Client: The target is a blue (type 1) copper domain protein from Alcanivorax, possibly just one domain of it. Its sequence is: MAAGSALRQAGTLEPLTLQYDGQWQPQTITLPEQAARRLTLVNHSNDWHLMALGSETSLRDQALMHRLMPDLRKDFPNTRLLEAGGQATLDWRFDEPGHFAMRCMRPDHQDREAPLLITVKGPAGARR

The starting binder is a nanobody, numbered sequentially along its chain: QVQLQESGGGLVQPGGSLRLSCAASGLTFRIRAVGWFRQAPGKEREFVAMIRSSDGSTDYADSVKGRFTISRDNGKNTVYLQMDSLKPEDTAVYYCAAVIKIGYDGGYPIYKASWGQGTQVTVSS

Backbone model:
């Protein structure tokens, strides 16, 4: 499964701005379990990106699906199209502890671009 | 629910040929595309070839164009990968994978990937 759940509710979400220009700023974030955030993704680069949020396993599967069916770009709630110089918002709740990432789903970007790394804290000593 | 079963791997000499099969069972009408991927030891899984269910269109990784051919037999729910002119660098575990449309959530179509177990191809003198 993905790193959590898309939120569509009105109400105040704690904002978190994430900036991309070939690398993420910040490059890593740490969040508590069940954190809900309005992620504003700002693309300062000269290229468009299809940025997806998930576990590395789920992102690998999603990348496969985009490779096999490129017209699915709009069909993933964890994913936002960022035009060159544009931005998008993703309202998200991080349902469970673990290690997650944000990566571009374009095939030619996945081996070259450093992801945003996201740690969602759980009970002390949990590893998996 | 869709299950995929690969077969046809083995050991061949350089220049040889193999045909891999990916047999699908279950709710196969939900399959929207089938692809082959491969993973050599210590490397990332990489795309090899695909065929789209709707129109039979195909695509290939540059490294296999002209040597590999993907095809399907709709009567048997089977996708094939014919591998000719095999080279040592083609040595890998080959996986078939399918994109499955499983329903909708909030008006959005939901897709899942389904993977086979993998079949070993070894190209060696």
């Amino acid at each position: 499964m993905a790193a959590g759940s898309a939120l569509r509710q009105a109400g105040t979400l704690e904002p978190l701005t994430l900036q991309y220009d070939g690398q993420w700023q910040p490059q890593t974030i740490t969040l508590p379990e069940q954190a809900a955030r309005r992620l504003t993704l700002v693309n300062h680069s000269n290229d468009w990106h299809l940025m997806a949020l998930g576990s590395e396993t789920s992102l690998r599967d999603q990348a496969l699906m985009h490779r096999l069916m490129p017209d699915l770009r709009k069909d993933f709630p964890n994913t936002r199209l960022l035009e060159a110089g544009g931005q998008a918002t993703l309202d998200w709740r991080f349902d469970e502890p673990g290690h997650f990432a944000m990566r571009c789903m374009r095939p030619d970007h996945q081996d070259r671009e450093a992801p945003l790394l996201i740690t969602v804290k759980g009970p002390a000593g949990a590893r998996r | 629910q869709v299950q995929l079963q690969e077969s046809g791997g083995g050991l061949v000499q350089p220049g040889g040929s193999l045909r891999l099969s990916c047999a699908a069972s279950g709710l196969t009408f939900r399959i929207r595309a089938v692809g082959w991927f491969r993973q050599a030891p210590g490397k990332e899984r990489e795309f090899v070839a695909m065929i789209r269910s709707s129109d039979g269109s195909t695509d290939y990784a540059d490294s296999v164009k002209g040597r590999f051919t993907i095809s399907r037999d709709n009567g048997k729910n089977t996708v094939y990968l014919q591998m000719d002119s095999l080279k040592p660098e083609d040595t890998a575990v080959y996986y078939c994978a399918a994109v499955i449309k499983i329903g909708y959530d909030g008006g959005y179509p939901i897709y899942k990937a389904s993977w086979g177990q993998g079949t070993q191809v070894t190209v060696s003198s």

Where does it sit?

Consultant: On a helix and the loop that follows. The target offers hydrophobic L64, M65, L68, M69 and L72, flanked by charged D61, R67, D71 and D75. All structures and outcomes here come from a prediction model, so real binding may differ.

Client: The first trial is Y to T at position 111, in the binder's CDR3.

Consultant: It scores far below the starting design, which remains the incumbent, our best so far. Y111 rests against target L72 and D75, and with threonine the model finds no reliable placement. The short side chain probably cannot cover the same surface.

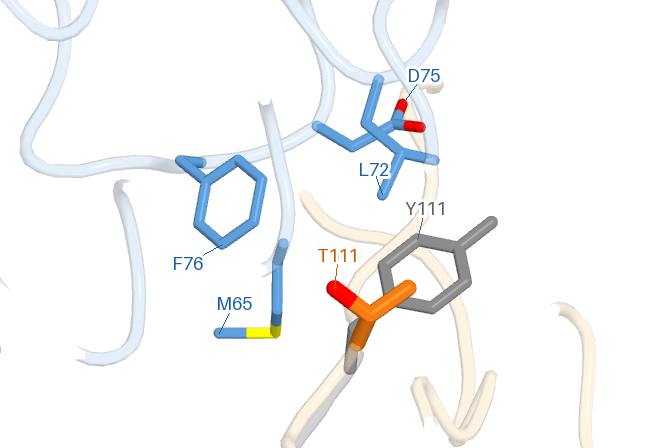
Y to T at position 111, laid onto the earlier pose near M65, L72, D75 and F76, with the old side chain gray, the new one orange and target residues blue. Only one of the repeated predictions is pictured each time, with dashes for its possible hydrogen bonds; the description keeps to bonds found in a majority of the models.

Client: What about G to S at position 35, in CDR1, with Y to G at position 111?

Consultant: The pair badly underperforms in silico, and no trustworthy complex emerges. Binder G35 only grazes target L68, while glycine at 111 removes the whole ring from L72 and D75. That loss could suffice, but the serine's effect cannot be separated.

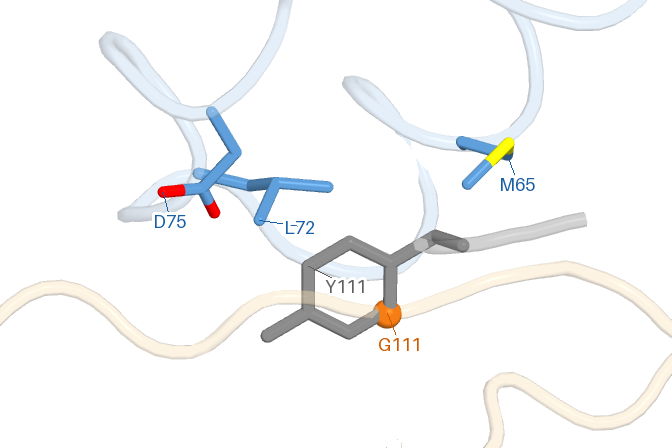
Y to G at position 111, with target M65, L72 and D75.

Client: And V to L at position 99, in CDR3?

Consultant: That is predicted to impair binding severely. V99 nestles among target M65, L68 and M69, whereas the leucine variant has no dependable pose. Both are hydrophobic, so I suspect the space is too snug for a longer side chain.

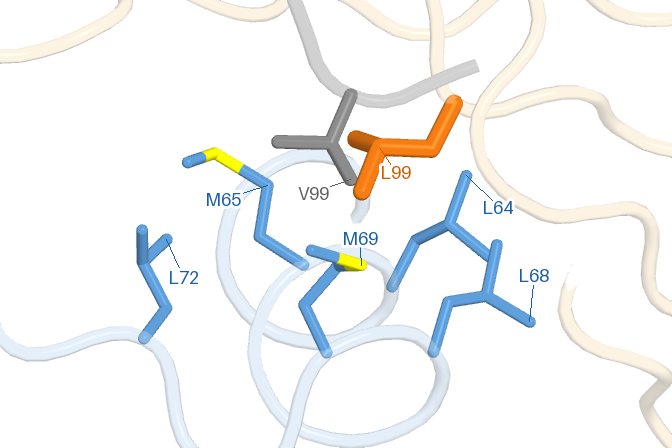
V to L at position 99, with target L64, M65, L68, M69 and L72.

Client: Next is A to L at position 97, also in CDR3.

Consultant: It outperforms the incumbent in silico and replaces it. Alanine touches only target L64, while leucine reaches L68 too, plausibly filling a hydrophobic gap. Elsewhere, binder Y111 gains target F76, and binder D105 and Y108 meet target R8.

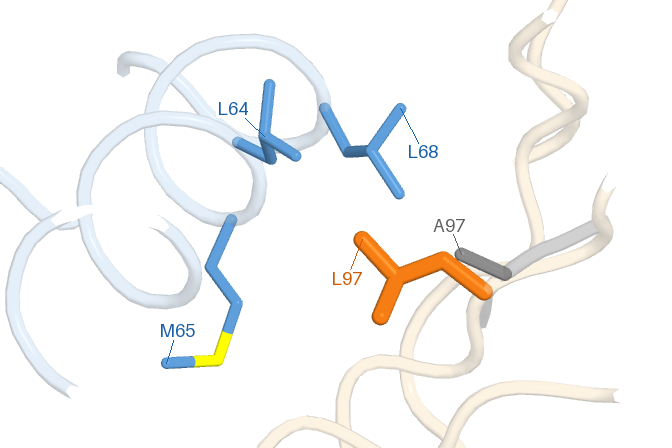
A to L at position 97, with target L64, M65 and L68.

Client: How does Y to K at position 111 fare?

Consultant: It is far less likely to bind, by the model. The tyrosine's packing on target L72, D75 and F76 gives way to an uncertain pose. Lysine could in principle pair with D75, but a flexible, charged chain seems a poor substitute for a flat ring.

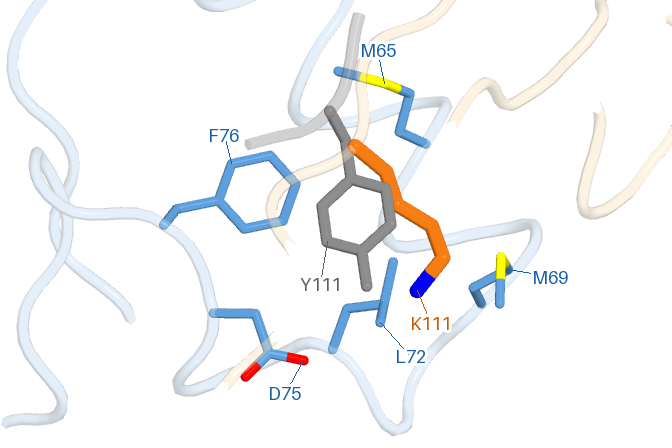
Y to K at position 111, laid onto the earlier pose near target M65, M69, L72, D75 and F76.

Client: Now D to G at position 55, in CDR2, with L to I at position 97.

Consultant: Together they score above the incumbent, and both carry forward. Position 55 has no lasting target contact either way. Isoleucine keeps target L68 but loses L64, and binder R52 picks up target M69. These contacts don't clearly explain the gain or show which edit supplies it.

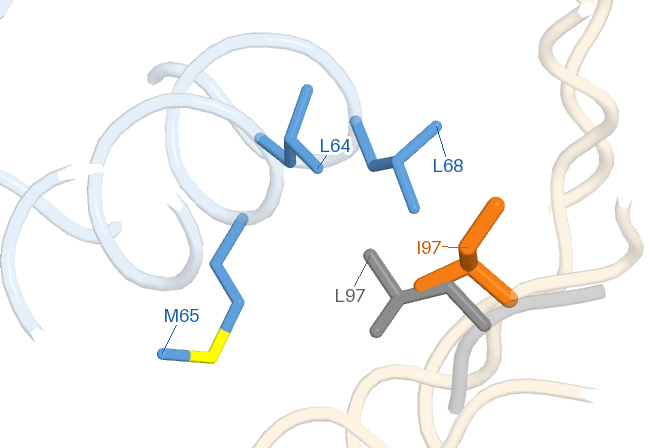
L to I at position 97, with target L64, M65 and L68.

Client: What of Y to V at position 111?

Consultant: It scores far below the incumbent. Valine keeps target F76 but lets go of L72 and D75. Binder R52 also loses M69, V99 loses L68, and D59 loses its salt bridge to R67. Apparently a small hydrophobic group here cannot hold the wider interface together.

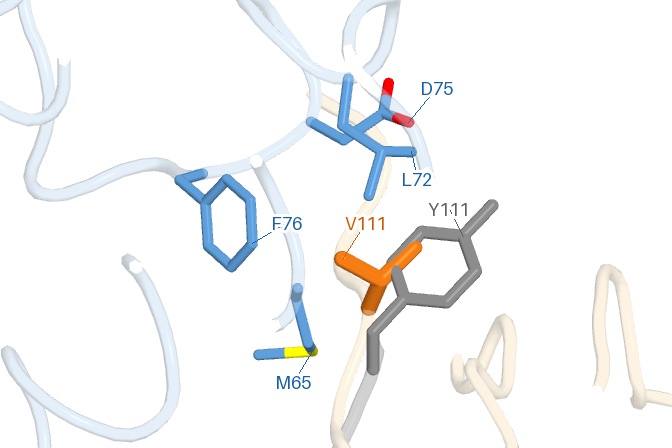
Y to V at position 111, with target M65, L72, D75 and F76.

Client: And K to S at position 112, next door in CDR3?

Consultant: It scores about level, so the incumbent keeps its lysine. Either residue merely brushes target M65, which suggests this side chain contributes little.

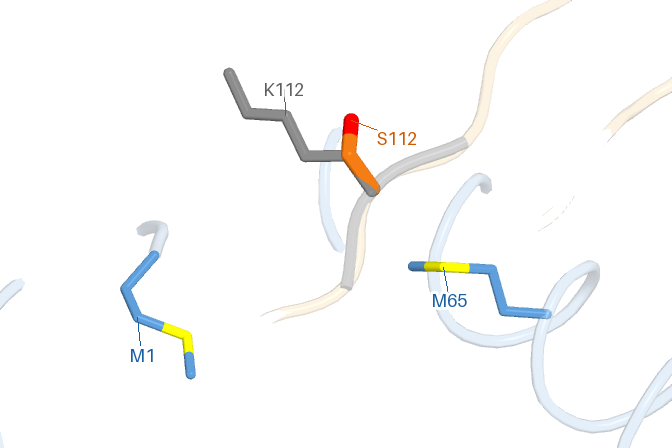
K to S at position 112, with target M1 and M65.

Client: Take D to M at position 59, in CDR2, with I to L at position 97.

Consultant: The combination is predicted to impair binding and is dropped. Leucine regains target L64 alongside L68, and binder E44 moves away from the like-charged target D111. However, methionine trades the salt bridge with target R67 for glancing contact with R67 and L68. It may be the liability, though this trial alone cannot tell.

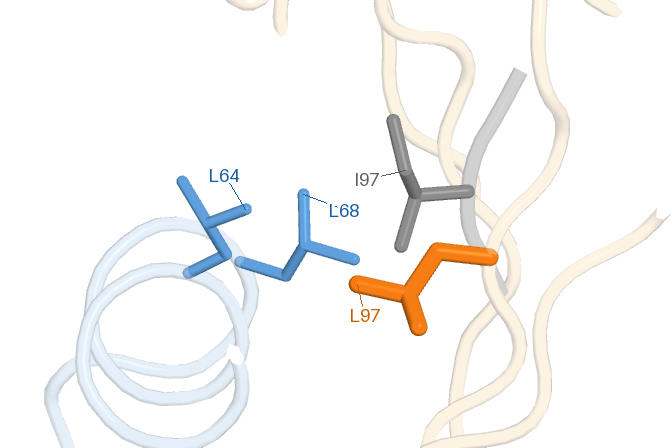
I to L at position 97, with target L64 and L68.

Client: Then R to Q at position 32, in CDR1, with A to V at position 113, in CDR3?

Consultant: This design is more likely to bind, by the model, and becomes the incumbent. Position 32 still lies against target M69, and 113 against D61 and M65. Binder I97 gains target L64 and Y111 hydrogen-bonds to D75, while W115 loses its hydrogen bond to D61. Valine may fit more fully, or the neutral glutamine may suit M69 better, but neither edit is isolated.

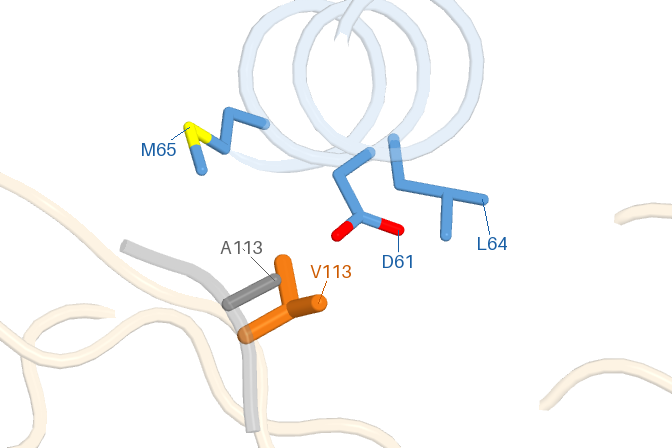
A to V at position 113, with target D61, L64 and M65.

Client: What happens with Y to E at position 111?

Consultant: It underperforms in silico by a wide margin, with no convincing pose. Tyrosine packs against target M65, L72 and D75 and hydrogen-bonds to D75. Glutamate lacks the ring and would probably bring negative charge close to that aspartate.

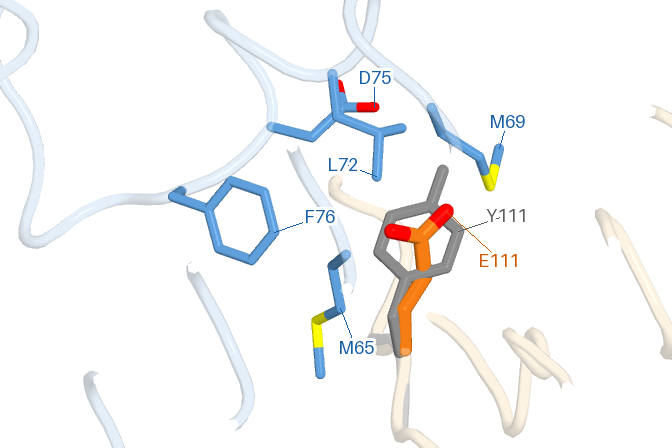
Y to E at position 111, laid onto the earlier pose near target M65, M69, L72, D75 and F76.

Client: And Y to F at position 111?

Consultant: Predicted binding is essentially unchanged, and tyrosine stays. Phenylalanine gives up target D75, hydrogen bond included, but lies against M65, M69, L72 and F76. Given the other replacements here, I infer that the aromatic ring matters and the hydroxyl is optional.

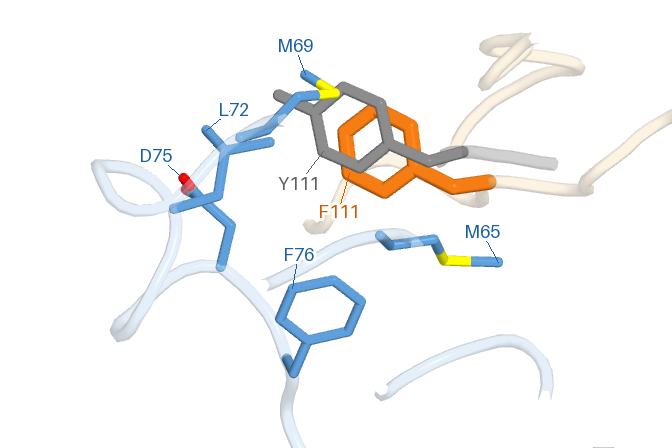
Y to F at position 111, with target M65, M69, L72, D75 and F76.

Client: How about I to L at position 97 on its own?

Consultant: It is predicted to improve binding and carries forward. In this background isoleucine touches only target L64, while leucine spans L64 and L68. Binder R45 also ceases to sit near the like-charged target R60. Leucine's shape seems the better fit, hinting that the earlier gain with isoleucine owes more to G55, and the setback with leucine to M59.

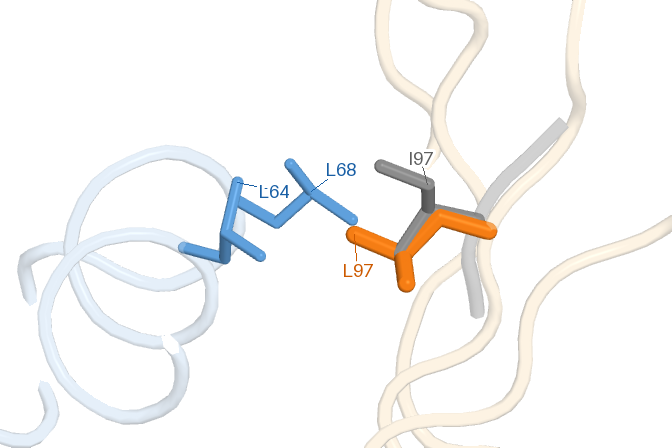
I to L at position 97, with target L64 and L68.

Client: What does D to Y at position 59 do?

Consultant: It scores below the incumbent. The salt bridge to target R67 disappears, and tyrosine finds no stable contact in return. Either the missing charge or the added bulk could be responsible.

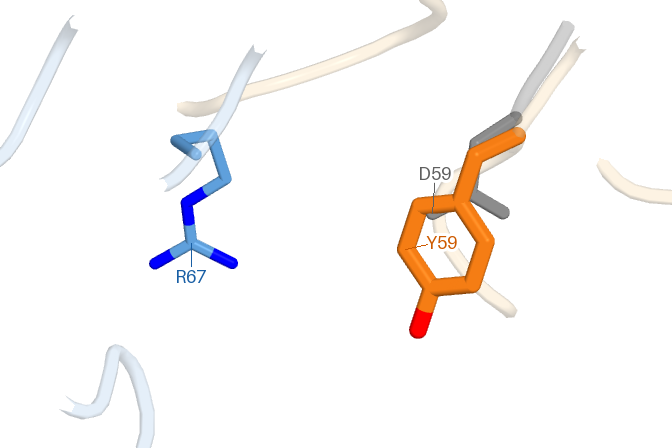
D to Y at position 59, with target R67.

Client: And D to S at position 59?

Consultant: It performs about equally in silico, so aspartate stays. Serine also forfeits the bridge to target R67 and makes no regular contact. The bridge therefore looks dispensable, and bulk is the likelier problem with tyrosine and perhaps methionine.

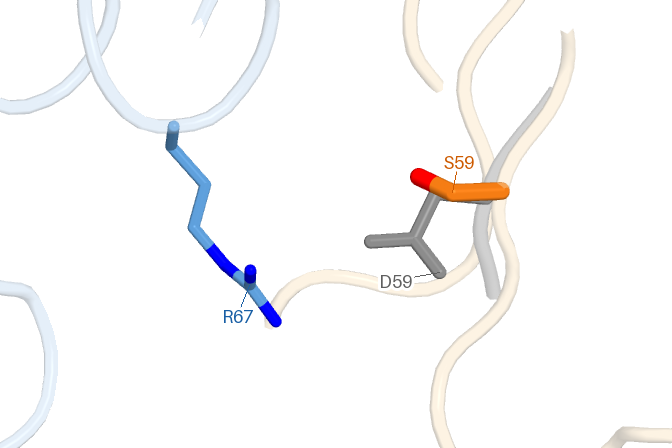
D to S at position 59, with target R67.

Client: Which design is best overall?

Consultant: The one carrying Q32, G55, L97 and V113, which scores far above the start and has a confidently modelled interface: QVQLQESGGGLVQPGGSLRLSCAASGLTFRIQAVGWFRQAPGKEREFVAMIRSSGGSTDYADSVKGRFTISRDNGKNTVYLQMDSLKPEDTAVYYCLAVIKIGYDGGYPIYKVSWGQGTQVTVSS

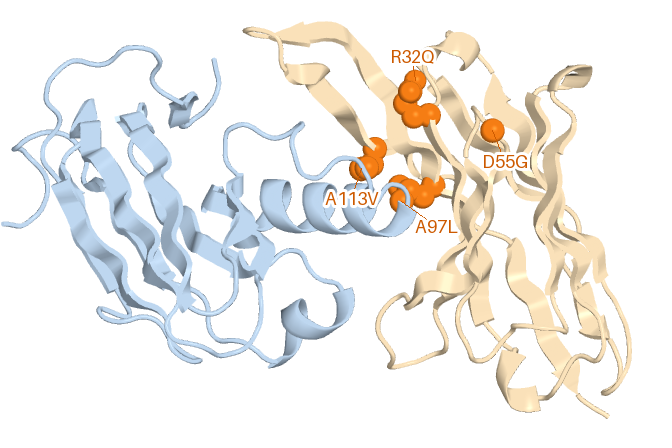
The whole final complex, with the target pale blue, the binder pale orange and the side chains that differ from the start as orange spheres.

Client: So what does this target want from a binder?

Consultant: The predictions favor close hydrophobic packing along its helix. That means leucine at binder position 97 across target L64 and L68, and compact valine at 99 against M65, L68 and M69. Framework F37, F47 and W115, with M50 in CDR2, complete that surface, and R52 pairs with target D71, though none of these is varied.

They also favor an aromatic ring at 111, tyrosine or phenylalanine, against target M65, L72 and F76, and a small residue at 59, aspartate or serine. Q32, G55 and V113 accompany gains without individual proof, and 112 tolerates serine. By the model, avoid small or charged residues at 111, leucine at 99 and bulk at 59.